Interviewer: What is the target, and where does the binder sit?

Designer: It is DEP13_01820, a UPF0102 protein from Gammaproteobacteria, possibly just one domain of it. The binder, a nanobody, sits where a helical region leads through a loop into a strand. All the structures and binding changes here are computed predictions, and none is an experimental observation.

Interviewer: The target sequence is: MLKAQLGKLAEREATRYLESQGLRMFVSNFSCKFGEIDLIMTANAQTLVFVEVRSRCEQVYGSALDTVTAGKQAKLKRTAELFLLARPRYQHFNCRFDVVGIQTNSKHPERITWIRNAV

The starting nanobody, numbered sequentially along its chain, is: EVQLVESGGGLVQPGGSLRLSCAASGFDLSRSAMSWVRQAPGKGLEWVSYITLFDVLTNYADSVKGRFTISRDNSKNTLYLQMNSLRAEDTASYYCARGGSNIEYLSVWGQGTLVTVSS

A model of the two together, with the target as the first chain:
Amino acid sequence: MLKAQLGKLAEREATRYLESQGLRMFVSNFSCKFGEIDLIMTANAQTLVFVEVRSRCEQVYGSALDTVTAGKQAKLKRTAELFLLARPRYQHFNCRFDVVGIQTNSKHPERITWIRNAV
Amino acid sequence: EVQLVESGGGLVQPGGSLRLSCAASGFDLSRSAMSWVRQAPGKGLEWVSYITLFDVLTNYADSVKGRFTISRDNSKNTLYLQMNSLRAEDTASYYCARGGSNIEYLSVWGQGTLVTVSS
Repeated sequence: MLKAQLGKLAEREATRYLESQGLRMFVSNFSCKFGEIDLIMTANAQTLVFVEVRSRCEQVYGSALDTVTAGKQAKLKRTAELFLLARPRYQHFNCRFDVVGIQTNSKHPERITWIRNAV
Repeated sequence: EVQLVESGGGLVQPGGSLRLSCAASGFDLSRSAMSWVRQAPGKGLEWVSYITLFDVLTNYADSVKGRFTISRDNSKNTLYLQMNSLRAEDTASYYCARGGSNIEYLSVWGQGTLVTVSS
């Protein structure tokens, strides 16, 4: 399976999972010249959740899925600011960044990891 | 139950300085855009300044550029407006609110603090 196809499958699975947890899809695959955000979702009243989806083929759990590099964090924050600058109605929303890790080679129940407020 | 409470207003002579505070509760101030807005006696609302989420991007109305500085202290969940070189035309009630420069989309308004600049 091509790498791009694996990435799209992981994003679809992350979307279904997060929706089952009460989030709603708002915008997917938002990009600008500074970076991109895989999923932008809403949670409860007036909260935007910016989601980074990561897929892994190995059964390695723990800190690698728990953190986003400082460089990626800066890009995510800049991209989110540009998203909001274009959308005045949402500028008063509370915002957070989440990470969803999906292990593609595992049937284990714990193969989806959701780290809230990871950035 | 989100709340904003302003303080630090008072009587000051022209050329003087004041520092306004806006204490936030019920939400993380650093995760939303924040604005200061003022209303002179008998006049409409005038947007004064905003600070964006995460990054230190700030913007000011032309009438206050170079004299006012917006900032925040995330450890105290508090927004500030440092006002220097005050003039009689700065006399107003000052409000903090959640959101950017478009007054129509501001939310979570404080009750305001009165600043009087008079000899």

Each candidate is compared with the best design so far, the reference. Does aspartate in place of the binder's Ser32 do anything to binding?

Designer: Yes, it is predicted to weaken it. This CDR1 serine only grazes the target's His92 and Phe93, and with aspartate no reliable complex emerges. A charge may be hard to accommodate there.

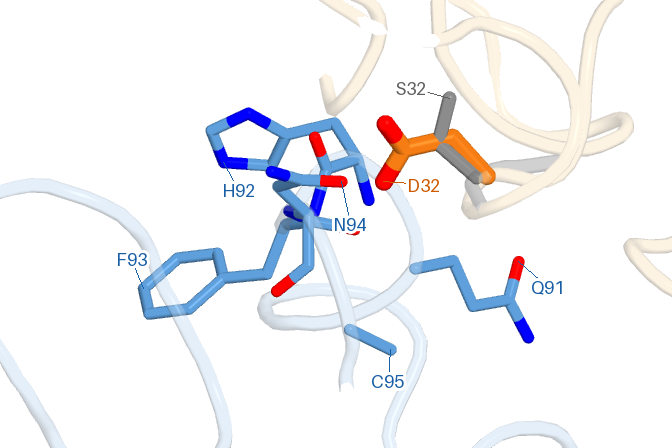
Aspartate (orange) in place of Ser32 (gray), with the variant laid onto the earlier design's pose, near target residues Gln91 to Cys95 (blue). Throughout, dashed lines are the polar contacts of just the one model drawn; the text follows the consensus of the predictions, so the two can differ.

Interviewer: What is tryptophan in place of Tyr105, in CDR3, likely to do?

Designer: Likely diminish binding. The tyrosine rests against the target's Pro88 and Arg89, while the tryptophan candidate has no dependable pose. Aromatic rings often pair well with proline, but the larger one may not fit.

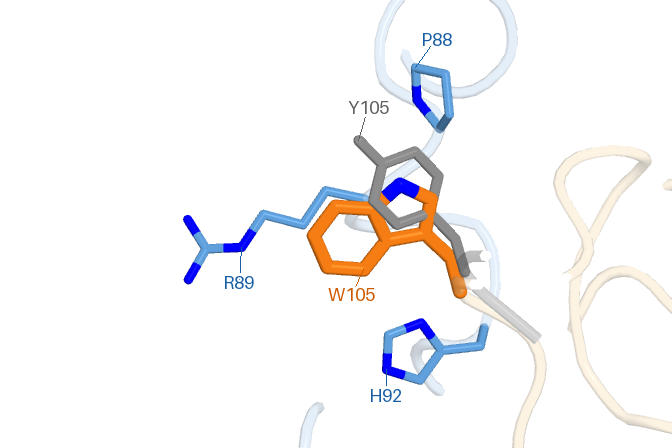
Tryptophan in place of Tyr105, with target Pro88, Arg89 and His92.

Interviewer: Predict the consequence of tyrosine in place of Gly100 and phenylalanine in place of Ser107, both in CDR3.

Designer: Probably weaker engagement. Gly100 just brushes the target's Gln91, and Ser107 hydrogen-bonds to its His92. With both rings added, the binder's placement becomes uncertain. Crowding or loss of the serine hydroxyl could explain it, but neither swap is isolated.

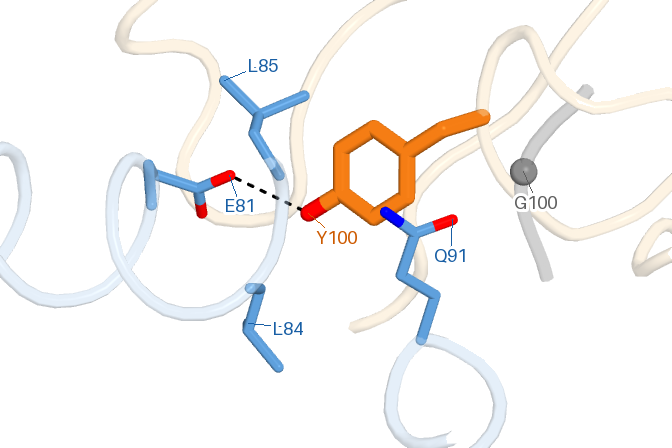
Tyrosine in place of Gly100, with target Glu81, Leu84, Leu85 and Gln91.

Interviewer: Is the candidate with valine in place of Leu53 predicted to bind more strongly?

Designer: Yes, it appears to, and it becomes the reference. Both side chains at this CDR2 position lie against the target's Leu84 and Cys95, so the contacts don't explain the gain. Perhaps the shorter one fits this nonpolar patch more easily.

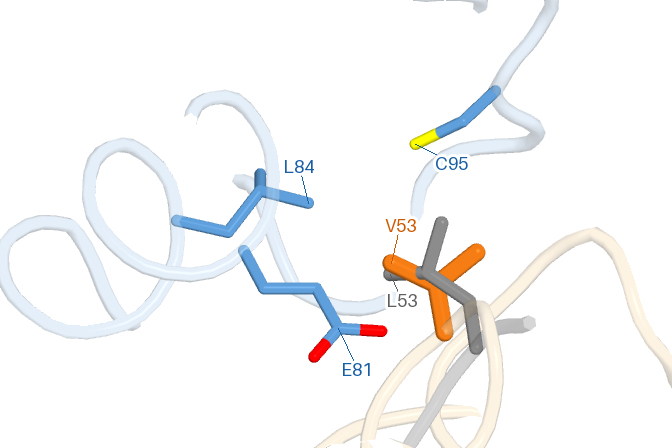
Valine in place of Leu53, with target Glu81, Leu84 and Cys95.

Interviewer: Does tyrosine in place of Arg31, in CDR1, change binding at all?

Designer: Yes, it greatly weakens predicted binding. The arginine pairs backbone to backbone with the target's Cys95, packs against it and hydrogen-bonds to its Asn117. Tyrosine yields no trustworthy pose, suggesting that a long, flexible hydrogen-bond donor helps anchor the loop at this strand.

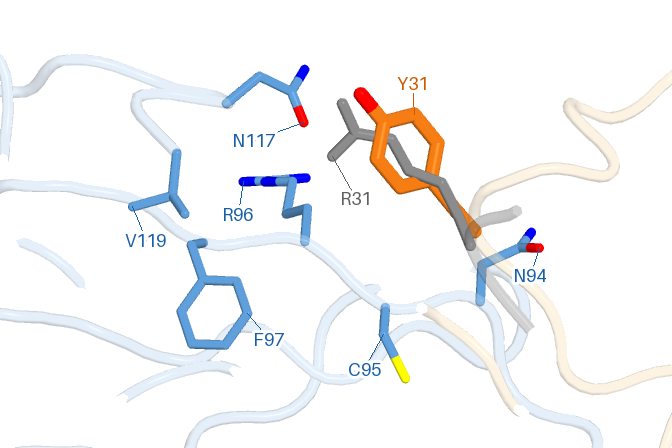
Tyrosine in place of Arg31, with target Asn94 to Phe97, Asn117 and Val119.

Interviewer: What should we expect from methionine in place of Asp55, in CDR2?

Designer: Likely much stronger binding, so this is the new reference. Aspartate hardly reaches the target's Glu81, which shares its charge. Methionine lies along the target's Lys77, Arg78 and Glu81, with a backbone hydrogen bond to Glu81. Those charged residues have hydrocarbon stems, which plausibly welcome a nonpolar partner. The binder's Phe54 also gains contact with the target's Phe50, Ala80 and Leu84, although the binder's Val56 loses its packing against Glu81.

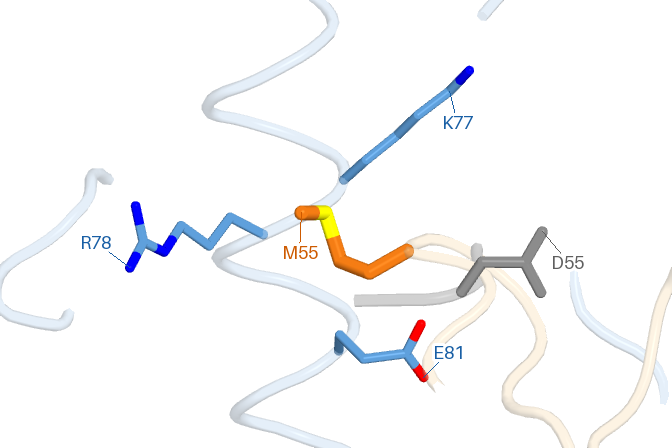
Methionine in place of Asp55, with target Lys77, Arg78 and Glu81.

Interviewer: What do you predict for histidine in place of Val53, with serine in place of Arg98 in CDR3?

Designer: Probably far weaker engagement. Valine touches the target's Cys95, while histidine also reaches its Leu84 and makes hydrogen bonds involving its Glu81, Gln91 and Phe93. Serine keeps arginine's contacts with the target's His92. However, the binder's Phe54 loses Leu84, its Met55 loses Lys77, and its Ser107 no longer hydrogen-bonds to His92. The new contacts may cost the neighbours their fit, though I can't assign that to either swap.

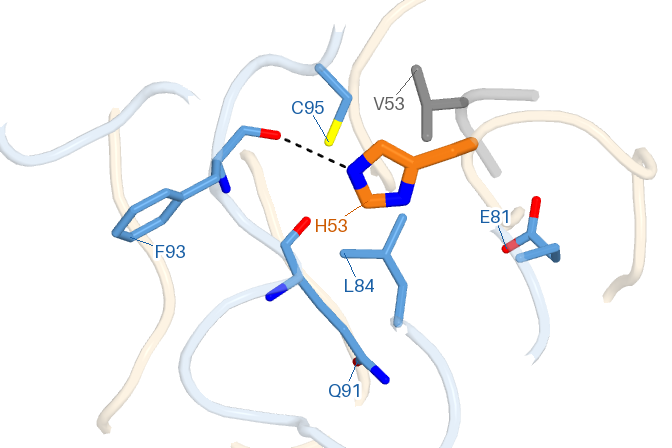
Histidine in place of Val53, with target Glu81, Leu84, Gln91, Phe93 and Cys95.

Interviewer: Is binding predicted to be stronger with leucine in place of both Ala33 and Met55?

Designer: Yes, it appears stronger, and both swaps enter the reference. In CDR1, alanine scarcely meets the target's Gln91, whereas leucine packs against both Gln91 and Leu84. Leu55 keeps methionine's contacts with the target helix. Better filling at position 33 is a plausible reason, but the swaps come together, so the credit is unresolved.

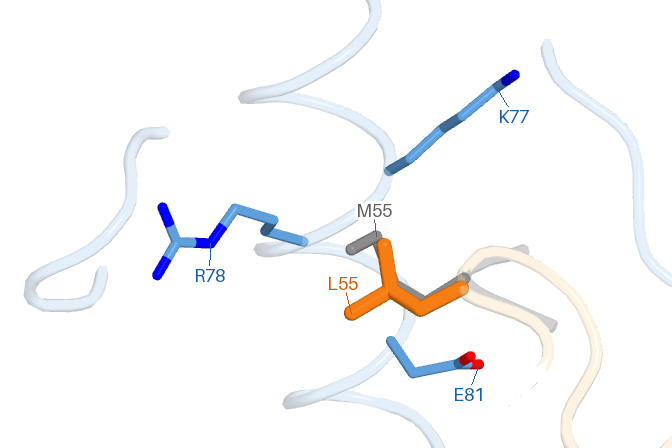
Leucine in place of Met55, with target Lys77, Arg78 and Glu81.

Interviewer: Does isoleucine in place of Leu55 do anything?

Designer: Not really, it is predicted to be neutral, so leucine stays. Isoleucine makes the same contacts with the target's Lys77, Arg78 and Glu81, and the binder's Thr52 picks up the target's Leu85. This spot seems to accept several nonpolar shapes.

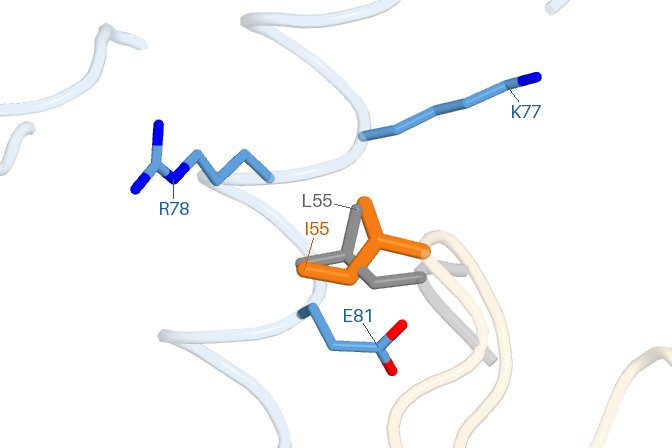
Isoleucine in place of Leu55, with target Lys77, Arg78 and Glu81.

Interviewer: What are isoleucine in place of Leu29 and glutamate in place of Asn102 likely to do?

Designer: Likely nothing, and the reference stands. In CDR1, neither residue at 29 makes lasting contact. In CDR3, glutamate rests on the target's Pro88 just as asparagine does. The binder's Leu33 gains a backbone hydrogen bond with the target's Gln91 but cedes Leu84 to the binder's Val53, apparently an even trade.

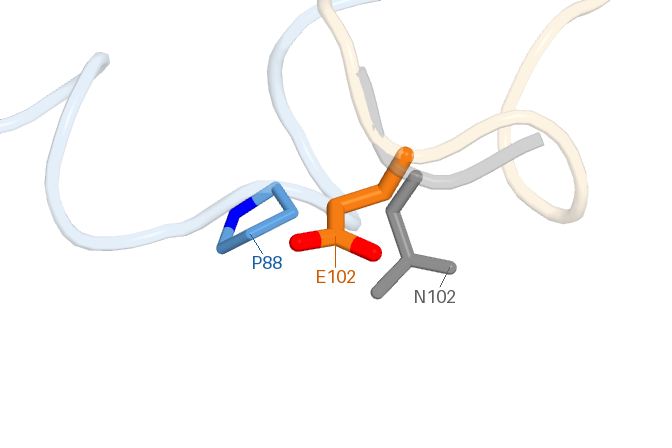
Glutamate in place of Asn102, with target Pro88.

Interviewer: Predict the effect of arginine in place of Leu55.

Designer: Probably weaker engagement. Arginine retains the contacts with the target's Arg78 and Glu81 but loses Lys77, and it brings a positive charge close to Arg78. Repulsion and lost packing may outweigh any attraction to the glutamate.

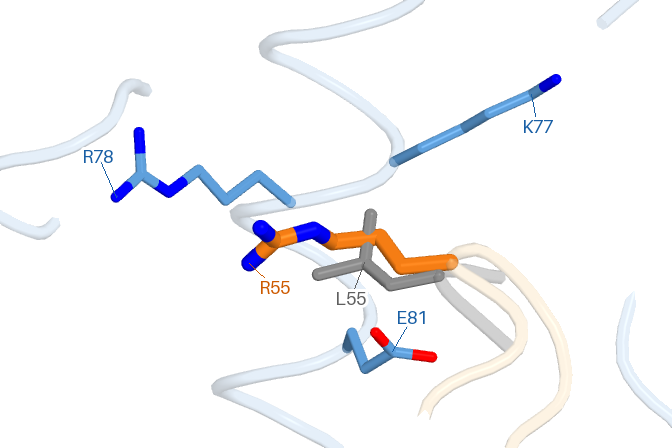
Arginine in place of Leu55, with target Lys77, Arg78 and Glu81.

Interviewer: Is leucine in place of Asn102 predicted to tighten binding?

Designer: No, it appears comparable, so asparagine remains. Leucine touches the target's Pro88, as asparagine and glutamate do, suggesting that this contact depends little on side-chain chemistry.

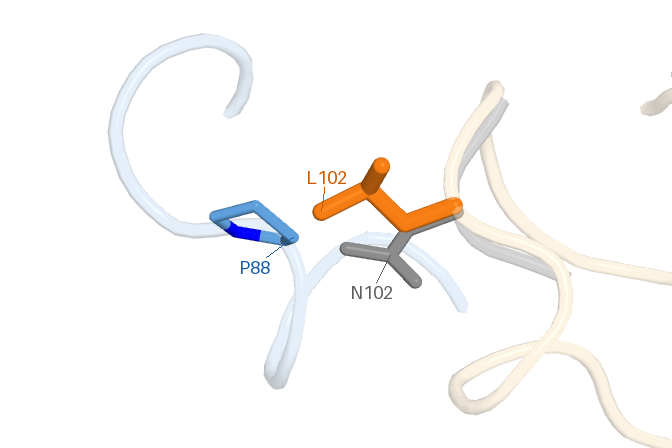
Leucine in place of Asn102, with target Pro88.

Interviewer: Does aspartate in place of Leu55 make any difference?

Designer: Yes, predicted binding falls sharply. Restoring the starting residue removes the packing along the target helix and the backbone hydrogen bond, leaving only a glancing contact with the target's Glu81. The binder's Thr52 gains the target's Leu85, which evidently doesn't compensate. Aspartate is probably too short and too like Glu81 in charge.

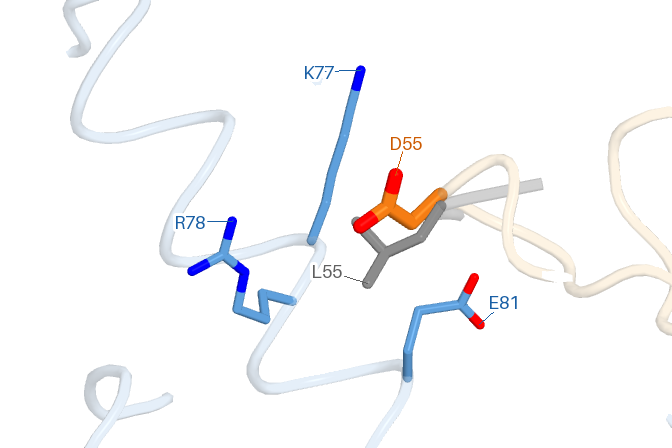
Aspartate in place of Leu55, with target Lys77, Arg78 and Glu81.

Interviewer: What is histidine in place of Thr52, in CDR2, likely to do?

Designer: Likely diminish binding a great deal. Threonine both nestles against the target's Glu81 and hydrogen-bonds to it, while histidine leaves the complex poorly defined. A small hydroxyl-bearing residue may reach the glutamate where a ring has no room.

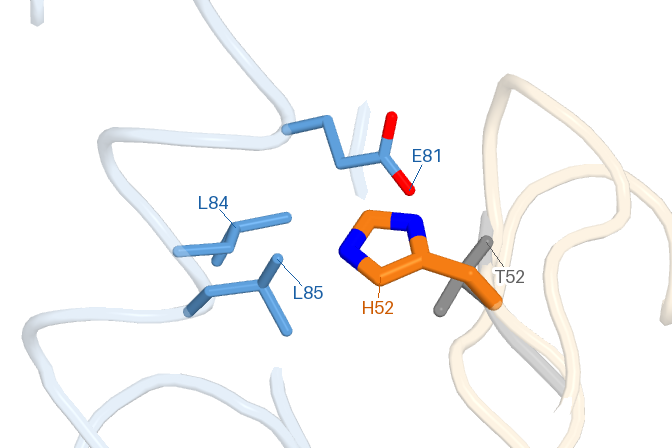
Histidine in place of Thr52, with target Glu81, Leu84 and Leu85.

Interviewer: And your prediction for tryptophan in place of Ser32, with arginine in place of Thr52?

Designer: Probably much weaker engagement. In the reference, Ser32 hydrogen-bonds to the target's Asn94, and Thr52 to its Glu81. This candidate has no convincing pose, even though arginine could in principle pair with glutamate. Bulk at either position could be responsible.

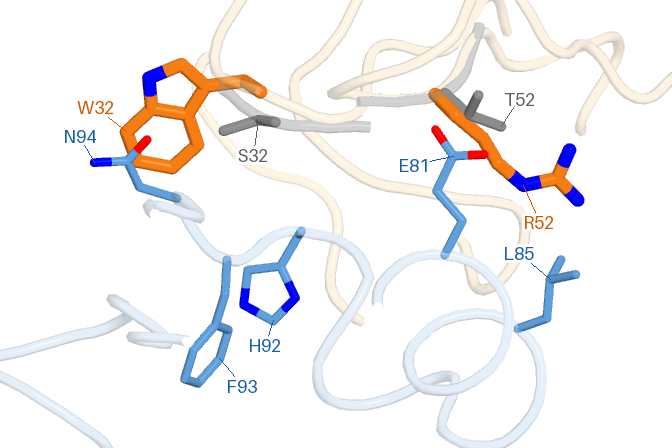
Tryptophan in place of Ser32 and arginine in place of Thr52, with target Glu81, Leu85 and His92 to Asn94.

Interviewer: Is the candidate with isoleucine in place of Val56 predicted to bind more strongly?

Designer: No, it looks about the same, and valine stays. Both only skim the target's Glu81, so the extra carbon at this CDR2 position probably has little to touch.

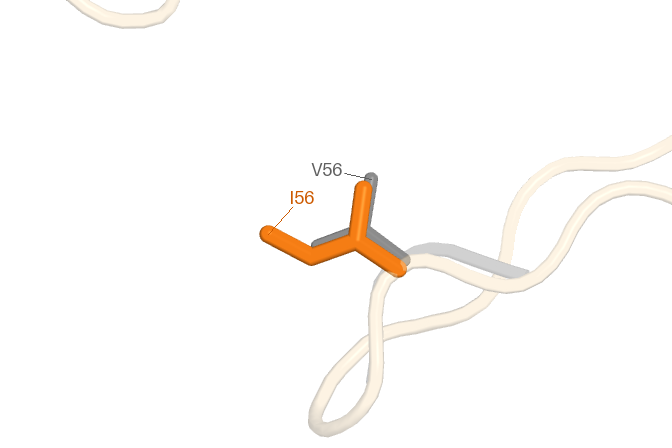
Isoleucine in place of Val56, with no target residue close enough to be drawn.

Interviewer: Does asparagine in place of Gly100 affect binding?

Designer: Yes, it is predicted to weaken it severely. Asparagine turns a faint contact with the target's Gln91 into packing and a hydrogen bond. But the binder's Ser107 loses its hydrogen bond to the target's His92, and the target's Leu84 passes from the binder's Leu33 to its Val53. Glycine may allow a loop shape that larger residues disturb.

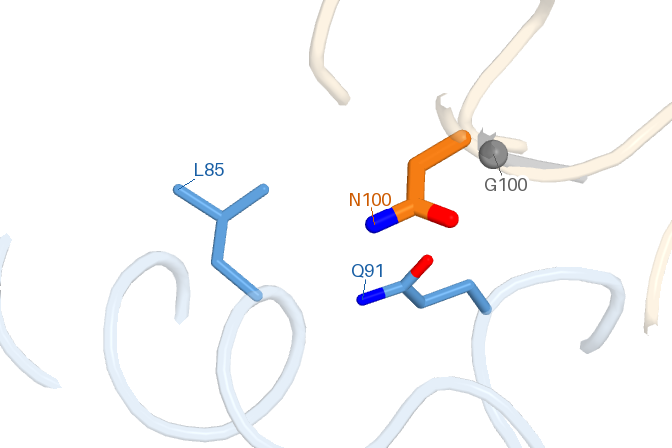
Asparagine in place of Gly100, with target Leu85 and Gln91.

Interviewer: What are histidine in place of Gly100 and tyrosine in place of Ser107 likely to do?

Designer: Likely reduce binding greatly. Histidine presses more fully on the target's Gln91, while tyrosine touches its His92 without serine's hydrogen bond. The binder's Leu33 gains a backbone bond with Gln91 and loses the target's Leu84. The swaps can't be separated, though the result fits a preference for glycine at 100.

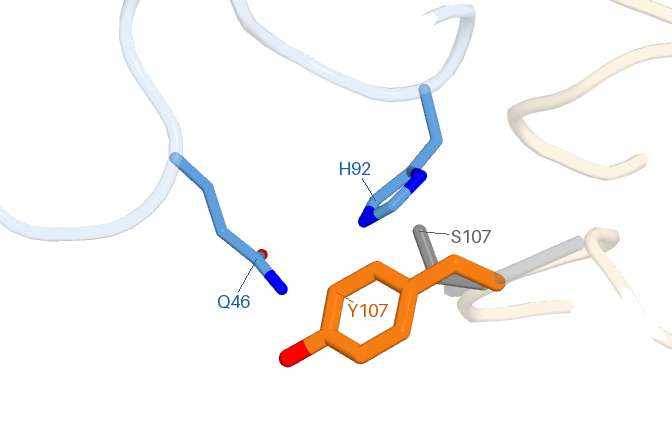
Tyrosine in place of Ser107, with target Gln46 and His92.

Interviewer: Which design comes out best overall?

Designer: The one with leucine in place of Ala33, valine in place of Leu53 and leucine in place of Asp55. It is predicted to bind far better than the start, with a confidently modelled interface. Its sequence is: EVQLVESGGGLVQPGGSLRLSCAASGFDLSRSLMSWVRQAPGKGLEWVSYITVFLVLTNYADSVKGRFTISRDNSKNTLYLQMNSLRAEDTASYYCARGGSNIEYLSVWGQGTLVTVSS

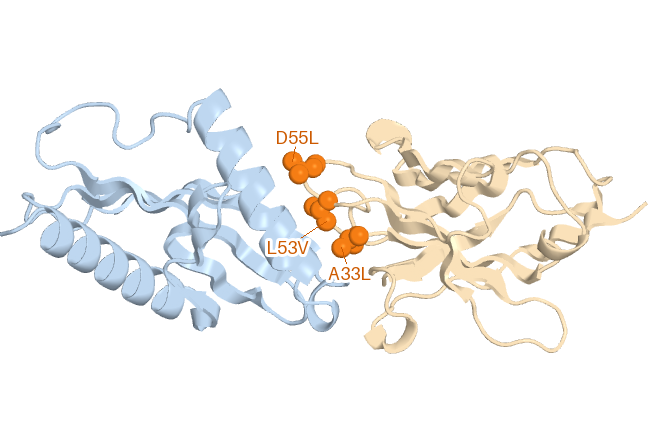
The final complex, with the target pale blue, the binder pale orange and side chains that differ from the start as orange spheres.

Interviewer: So what does this target want from a binder?

Designer: Along the target helix, the predictions favor a nonpolar residue such as leucine or isoleucine at binder position 55, covering the stems of Lys77, Arg78 and Glu81. Beside it, the binder's Phe54 spans the target's helix and strands, reaching Phe50 and Phe97, and its Thr52 offers Glu81 a hydroxyl. Valine is preferred to leucine at 53, and Leu33 packs on the target's Leu84 and Gln91, though its separate contribution is unknown.

At the target's strand, they favor keeping the binder's Arg31, bonded to Cys95 and Asn117, and its Ser32, bonded to Asn94. In CDR3, they favor keeping Tyr105 against the target's Pro88 and Arg89, Arg98 and Ser107 at its His92, and glycine at 100. Positions 29, 56 and 102 appear tolerant of the swaps tried.

The predictions argue against aspartate or arginine at 55, aspartate at 32, tyrosine at 31, tryptophan at 105 and added bulk at 52 or 100. They also warn against gaining a hydrogen bond at the expense of neighbouring contacts.